# Mutations in a minibinder against FAD assembly factor SdhE

The target is FAD assembly factor SdhE from the Terrabacteria group, possibly a single domain of the full protein. The binder is a 94-residue minibinder. All structures and binding effects described here are inferred by computation rather than observed.

Target sequence: MNPQLLRHLWSLVERSQSSHLLALDDHGLVCWLLEQFVGQQPINQSEADQLHHYIRDKIPLIRDLAQEH

Starting binder: PSAAELARRYAERGDEAALREIVRRLERADREQLESIVRQLSSVLRELAREAAGHPDASRELLSLAEPSVHPPVSVIEAHLKRAGRTYRQAMAQ

In silico complex, binder last:
Amino acid sequence: MNPQLLRHLWSLVERSQSSHLLALDDHGLVCWLLEQFVGQQPINQSEADQLHHYIRDKIPLIRDLAQEH
Amino acid sequence: PSAAELARRYAERGDEAALREIVRRLERADREQLESIVRQLSSVLRELAREAAGHPDASRELLSLAEPSVHPPVSVIEAHLKRAGRTYRQAMAQ
């Protein structure tokens, strides 16, 4: 996975409104973050697939972060 | 004490002072220091995953948390450690 994509993902998570992130179920959270990410930085299908798997794997951590905001 | 030693204290005992010291060092670190600390944290998380091998879900999560960092915000690194510590302590208590 491109390290720059991961840095941008975590920056997006940090900028996102916590109450919105916590209101989404697993599918909604992954899709919403991907939509926001692609809106800021176009990526190819391979990168999108990799990012989808990464976000799904990190859902618990993303929710922990949102709860600490 | 090393960042690795502090991380182990936090994971094993919930030593909040150890966690605060790791965060303080990350906040003050230059690039080289940051990379060294992150490598030490990743190494400890892999050790904890091996110790939790009898708990496959916990071990898998600890390995996921141990992935090499690409310098996320310090708050994200702290969140990794907090979750790793909870996961490890819960697994070892079973």

The site is mostly helical. It includes the target's P3, L6, W10 and E14 near the N-terminus, and a stretch from Y54 to E68 that mixes charged and nonpolar side chains. The binder meets it with helix 4, helix 5 and the loop between them. Each candidate mutates the reference, meaning the best design so far, and is compared with it.

## E61I

The E61I variant is predicted to lose affinity for the target. Binder E61, on helix 4, only grazes target P60, and isoleucine makes no lasting contact. Elsewhere, binder S64 loses its side-chain hydrogen bond to target K58, and binder V76 stops packing on target E14. A beta-branched residue may sit poorly in this helix. The starting design remains the reference.

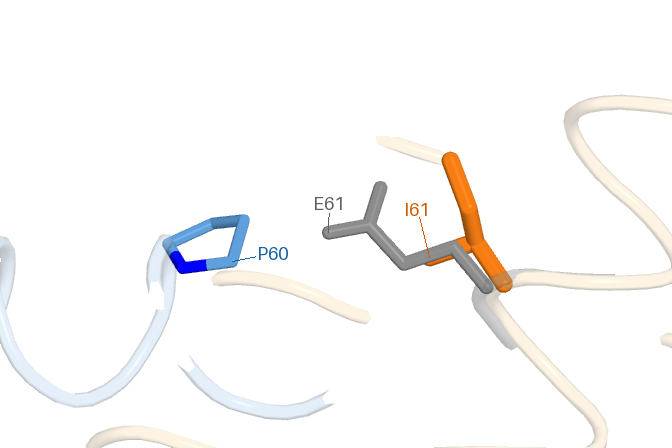
E61I beside target P60, with the old side chain in gray, the new one in orange and target residues in blue. Only one of the repeated predictions is pictured each time, with dashes for its possible hydrogen bonds; the discussion ignores those that don't recur across predictions.

## L65E

The binder is changed by L65E, and the predicted result is severely impaired binding. Binder L65, on helix 4, lightly touches target K58 and L61. With glutamate, no reliable binding pose emerges. The leucine may support the binder's own packing beside the interface, a role that a charged group fills badly.

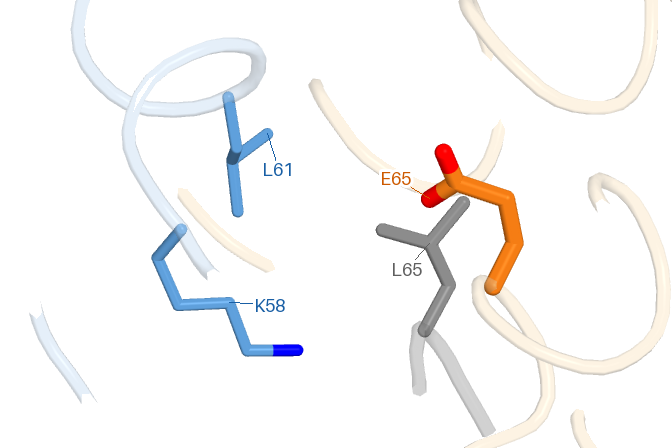
L65E with target K58 and L61.

## L65Y

Versus the reference, L65Y is predicted to bind far worse. The leucine's light contact with target K58 and L61 again gives way to an uncertain pose. Tyrosine is uncharged, so the position appears sensitive to size or shape as well as polarity. Leucine stays.

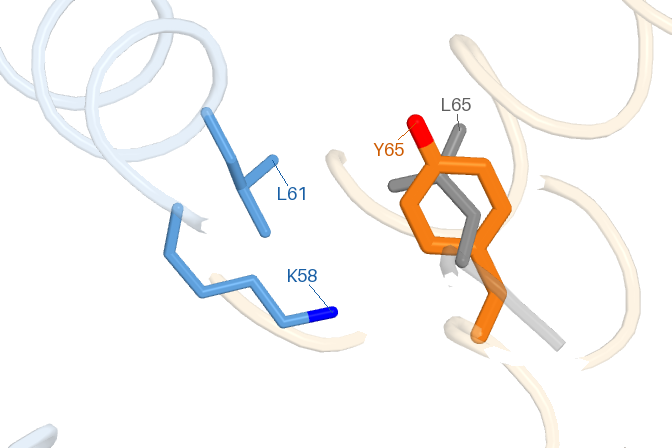
L65Y with target K58 and L61.

## E61A

In silico, the E61A variant's affinity improves over the reference. Alanine gives up the marginal contact with target P60, and the binder loses the same S64 and V76 contacts as with isoleucine. The contacts therefore do not explain the opposite outcomes, though alanine's strong preference for helices might. E61A is carried forward.

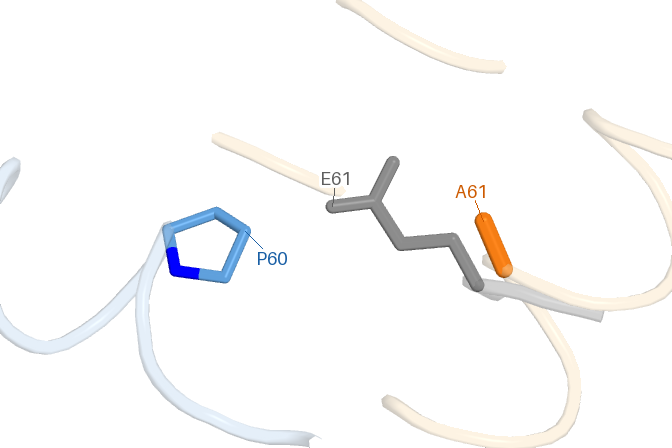
E61A beside target P60.

## R83E

The R83E variant is expected to lose much of its affinity. Binder R83, on helix 5, lies against target P60 and forms a salt bridge with target D64. With glutamate, the complex cannot be modelled confidently. Reversing the charge probably turns attraction to D64 into repulsion, while shortening the side chain that covers P60.

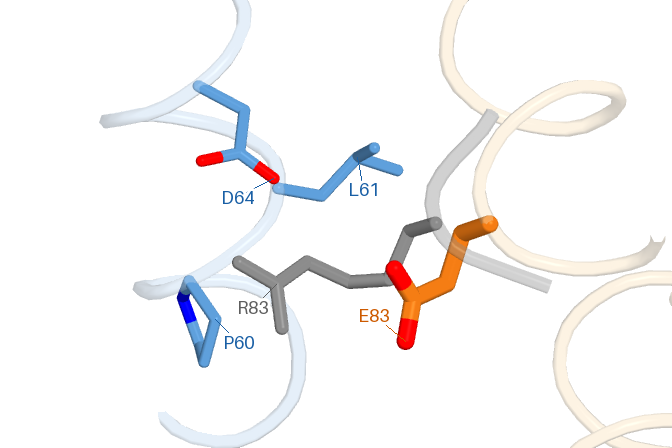
R83E with target P60, L61 and D64.

## E67Q

The E67Q mutation impairs predicted binding. In this reference, the binder's loop residue E67 just brushes target Y54, and glutamine holds no persistent contact. So small a change in contact explains little. The two side chains are similar in shape, which suggests that the negative charge contributes.

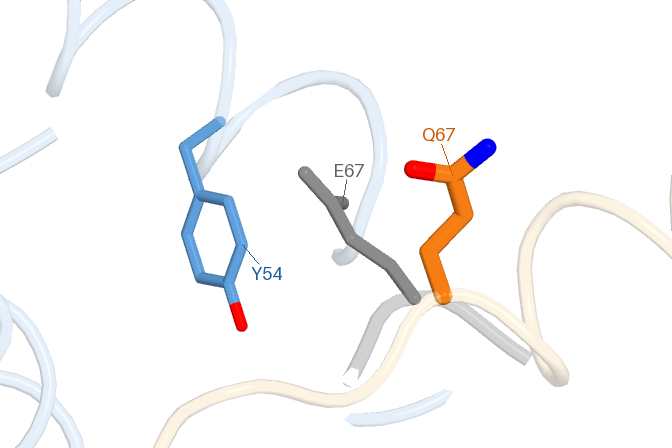
E67Q beside target Y54.

## H80M

Compared with the reference, H80M binds better in the model. Binder H80, on helix 5, packs against target L61, and methionine does the same. A flexible, nonpolar chain plausibly fits the leucine better than a rigid, polar ring. The gain comes even though binder E67 now lies near the like-charged target D57. H80M joins E61A in the reference.

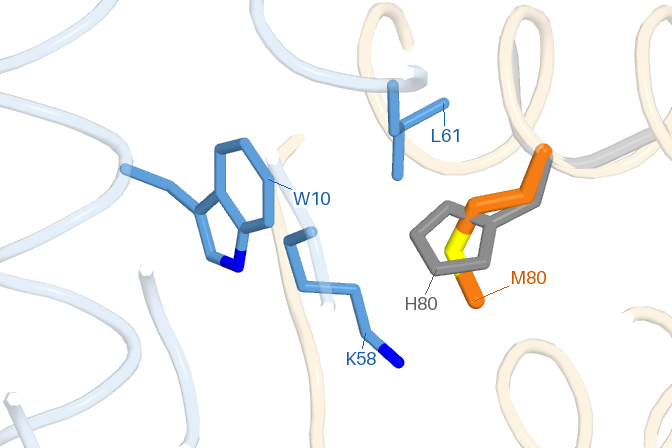
H80M with target W10, K58 and L61.

## A79L

The computed affinity of A79L declines sharply relative to the reference. Binder A79, on helix 5, rests against target L65, and leucine in its place leaves no dependable pose. The helices probably approach too closely here to admit a bulky, branched side chain, even a hydrophobic one.

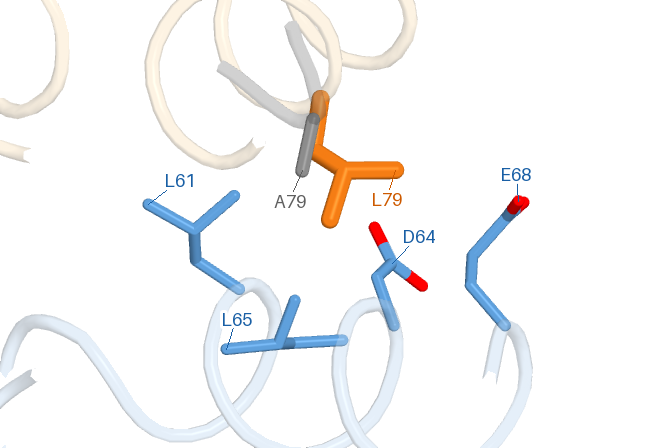
A79L with target L61, D64, L65 and E68.

## R86Q

The R86Q variant is predicted to lose affinity. Binder R86, on helix 5, forms a salt bridge with target D64, whereas the shorter, neutral glutamine makes no stable contact. Binder E67 is no longer close to target D57, but any relief from repulsion seems too small to offset the lost bridge. Arginine is kept.

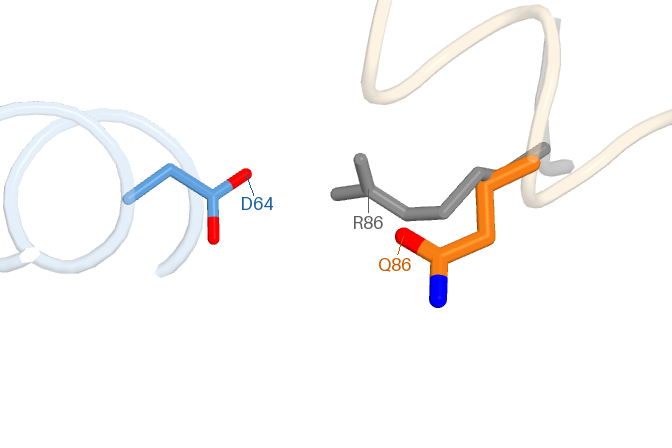
R86Q beside target D64.

## S75F

With S75F, predicted binding is enhanced. Binder S75, on helix 5, hydrogen-bonds to target E14. Phenylalanine trades that bond for packing against target W10, E14 and L65. Binder A79 also gains contact with target L61, and binder E67 no longer sits near target D57. The ring likely covers nonpolar surface that serine leaves exposed. The reference becomes E61A/H80M/S75F.

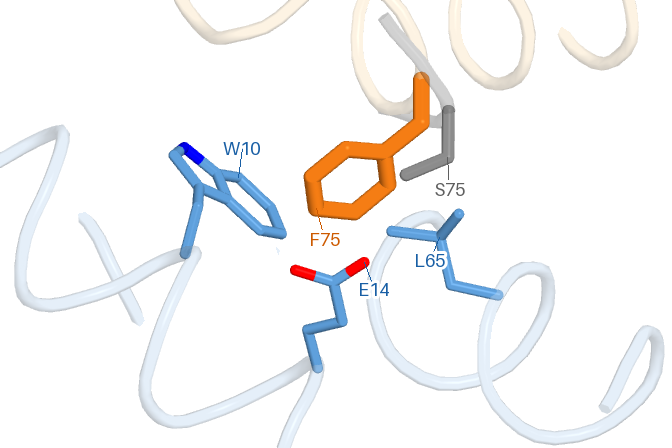
S75F with target W10, E14 and L65.

## E67D

E67D is predicted to bind about as well as the reference. Binder E67 now forms a salt bridge with target K58, which the shorter aspartate does not maintain, so that bridge seems dispensable. Taken with E67Q, this hints that negative charge matters more than reach, although the two were tested on different references. Glutamate stays.

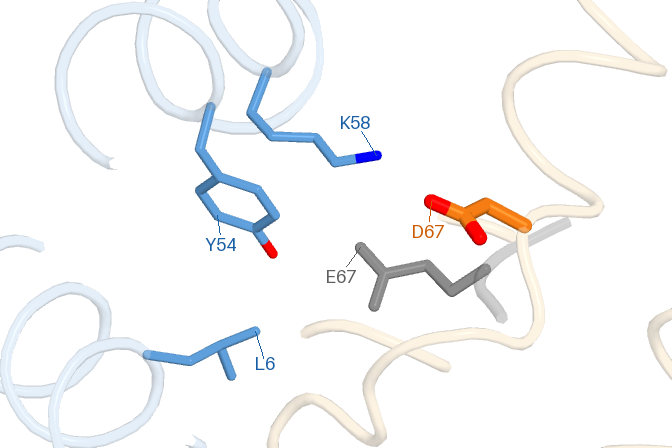
E67D with target L6, Y54 and K58.

## P73F

In silico, the affinity of P73F falls far below that of the reference. Binder P73, in the loop before helix 5, packs on target W10. Phenylalanine touches both W10 and R7 of the target, but binder M80 loses its contact with target L61. Proline may hold the loop in a shape that seats helix 5, and a large ring may also push the helix out of position.

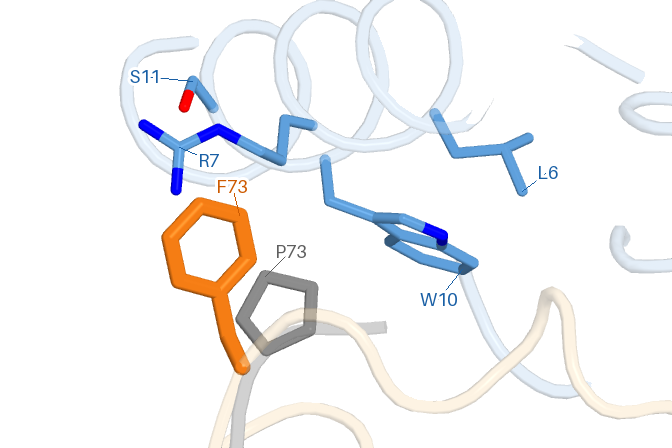
P73F with target L6, R7, W10 and S11.

## A79E

The A79E variant is expected to lose affinity. Binder A79 now contacts target L61 and L65. Glutamate keeps those contacts and reaches target D64, but brings its charge close to the acidic D64 and E68. Repulsion probably adds to crowding. The loss is milder than with leucine on an earlier reference, perhaps because an unbranched chain can bend out of a tight space.

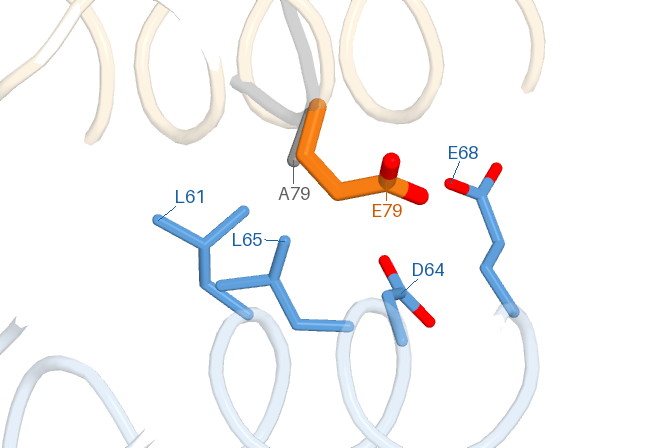
A79E with target L61, D64, L65 and E68.

## M80F

The binder is changed by M80F, and a large impairment of binding is predicted. Phenylalanine packs on target L61 just as methionine does, so the contacts alone do not account for it. Both histidine and phenylalanine fare worse than methionine, suggesting that this space suits a flexible chain better than a rigid ring.

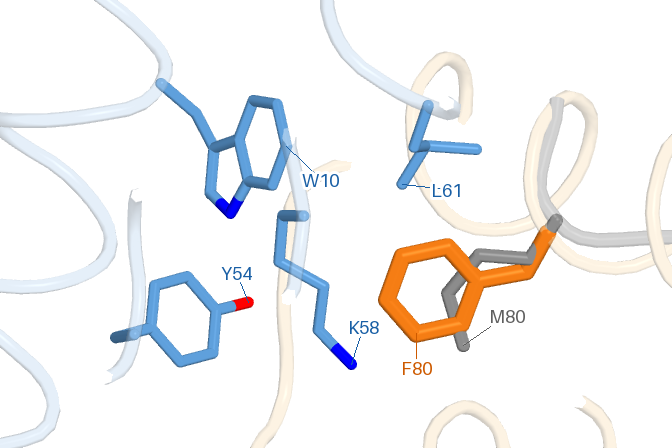
M80F with target W10, Y54, K58 and L61.

## L65I

Versus the reference, L65I binds about equally well in the model. Neither leucine nor isoleucine at binder position 65 now makes sustained contact with the target. Alongside the glutamate and tyrosine results, this fits a structural role that calls for a medium-sized aliphatic residue. The reference keeps leucine.

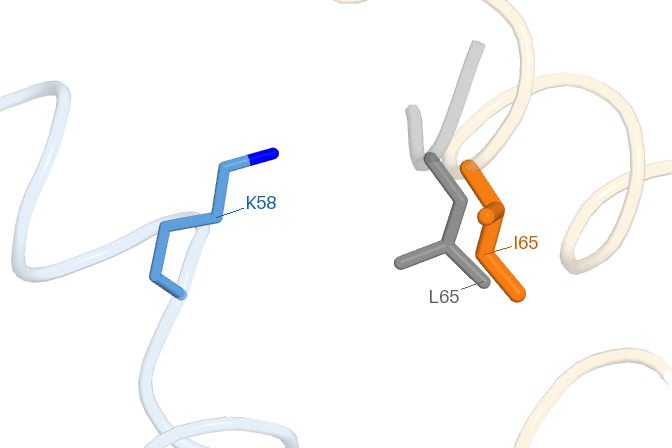
L65I beside target K58.

## K82L

The computed affinity of K82L declines relative to the reference. Binder K82, on helix 5, forms a salt bridge with target E68, which leucine only skims. Binder E67 also comes near target D57 again. Losing the charge pair is the likeliest cause, so this edge of the site appears to favor a basic residue.

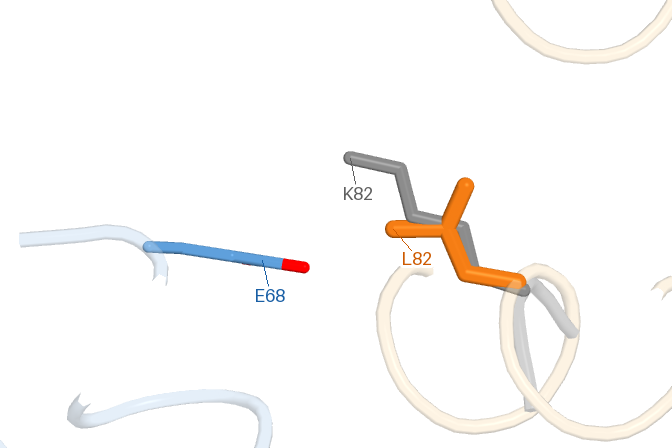
K82L beside target E68.

## H71F

The H71F variant is predicted to roughly keep the affinity of the reference. Binder H71, in the loop, makes only glancing contact with target L6, and phenylalanine finds no steady partner. Binder E67 approaches target D57 with no evident net cost. Extra hydrophobicity seems to offer little at such a peripheral position, and histidine stays.

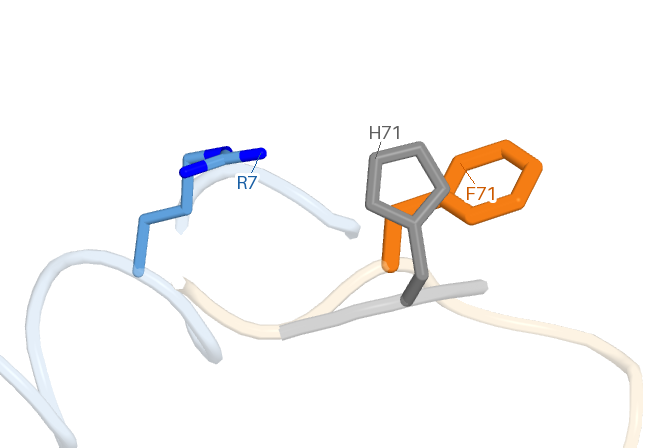
H71F beside target R7.

## The final design

The best design overall is E61A/H80M/S75F. It is predicted to bind far better than the starting binder, and its interface is modelled with confidence.

Final binder: PSAAELARRYAERGDEAALREIVRRLERADREQLESIVRQLSSVLRELAREAAGHPDASRALLSLAEPSVHPPVFVIEAMLKRAGRTYRQAMAQ

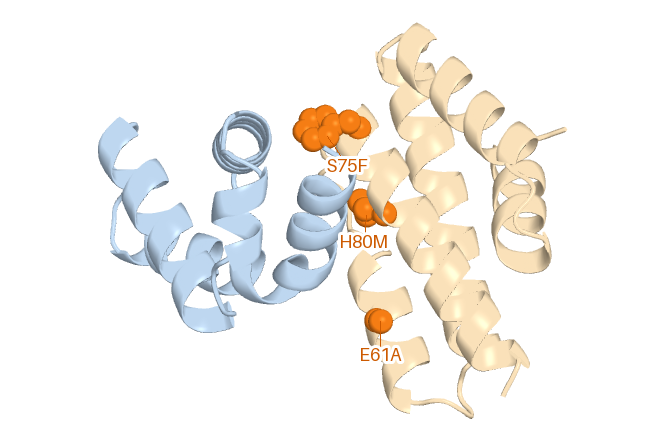
The final complex, with the target in pale blue, the binder in pale orange and the side chains that differ from the start as orange spheres.

## What this target wants from a binder

The predictions favor a nonpolar center, supplied mainly by helix 5 and matched in shape to target W10, L61 and L65. The binder does best with an aromatic ring at 75, a small alanine at 79 and a flexible methionine at 80. Binder P73 and V76 add packing on target W10, and binder V70 covers target P3 and L6.

Beside that center, the predictions favor long, basic side chains facing the target's acids: binder R83 and R86 against target D64, and binder K82 against target E68. On helix 4, binder S64 hydrogen-bonds to target D57 and, through its backbone, to target K58, though it was never varied. Binder positions with little direct contact also count, with alanine preferred at 61, leucine or isoleucine at 65 and, tentatively, an acidic residue at 67.

The models argue against acidic residues facing target D64 and E68, and against neutralizing the binder's salt bridges there. They also disfavor larger residues at binder position 79, rings at 80, glutamate or tyrosine at 65, and phenylalanine in place of P73. Added hydrophobic bulk appears to help only where the site has both room for it and a nonpolar surface to meet it.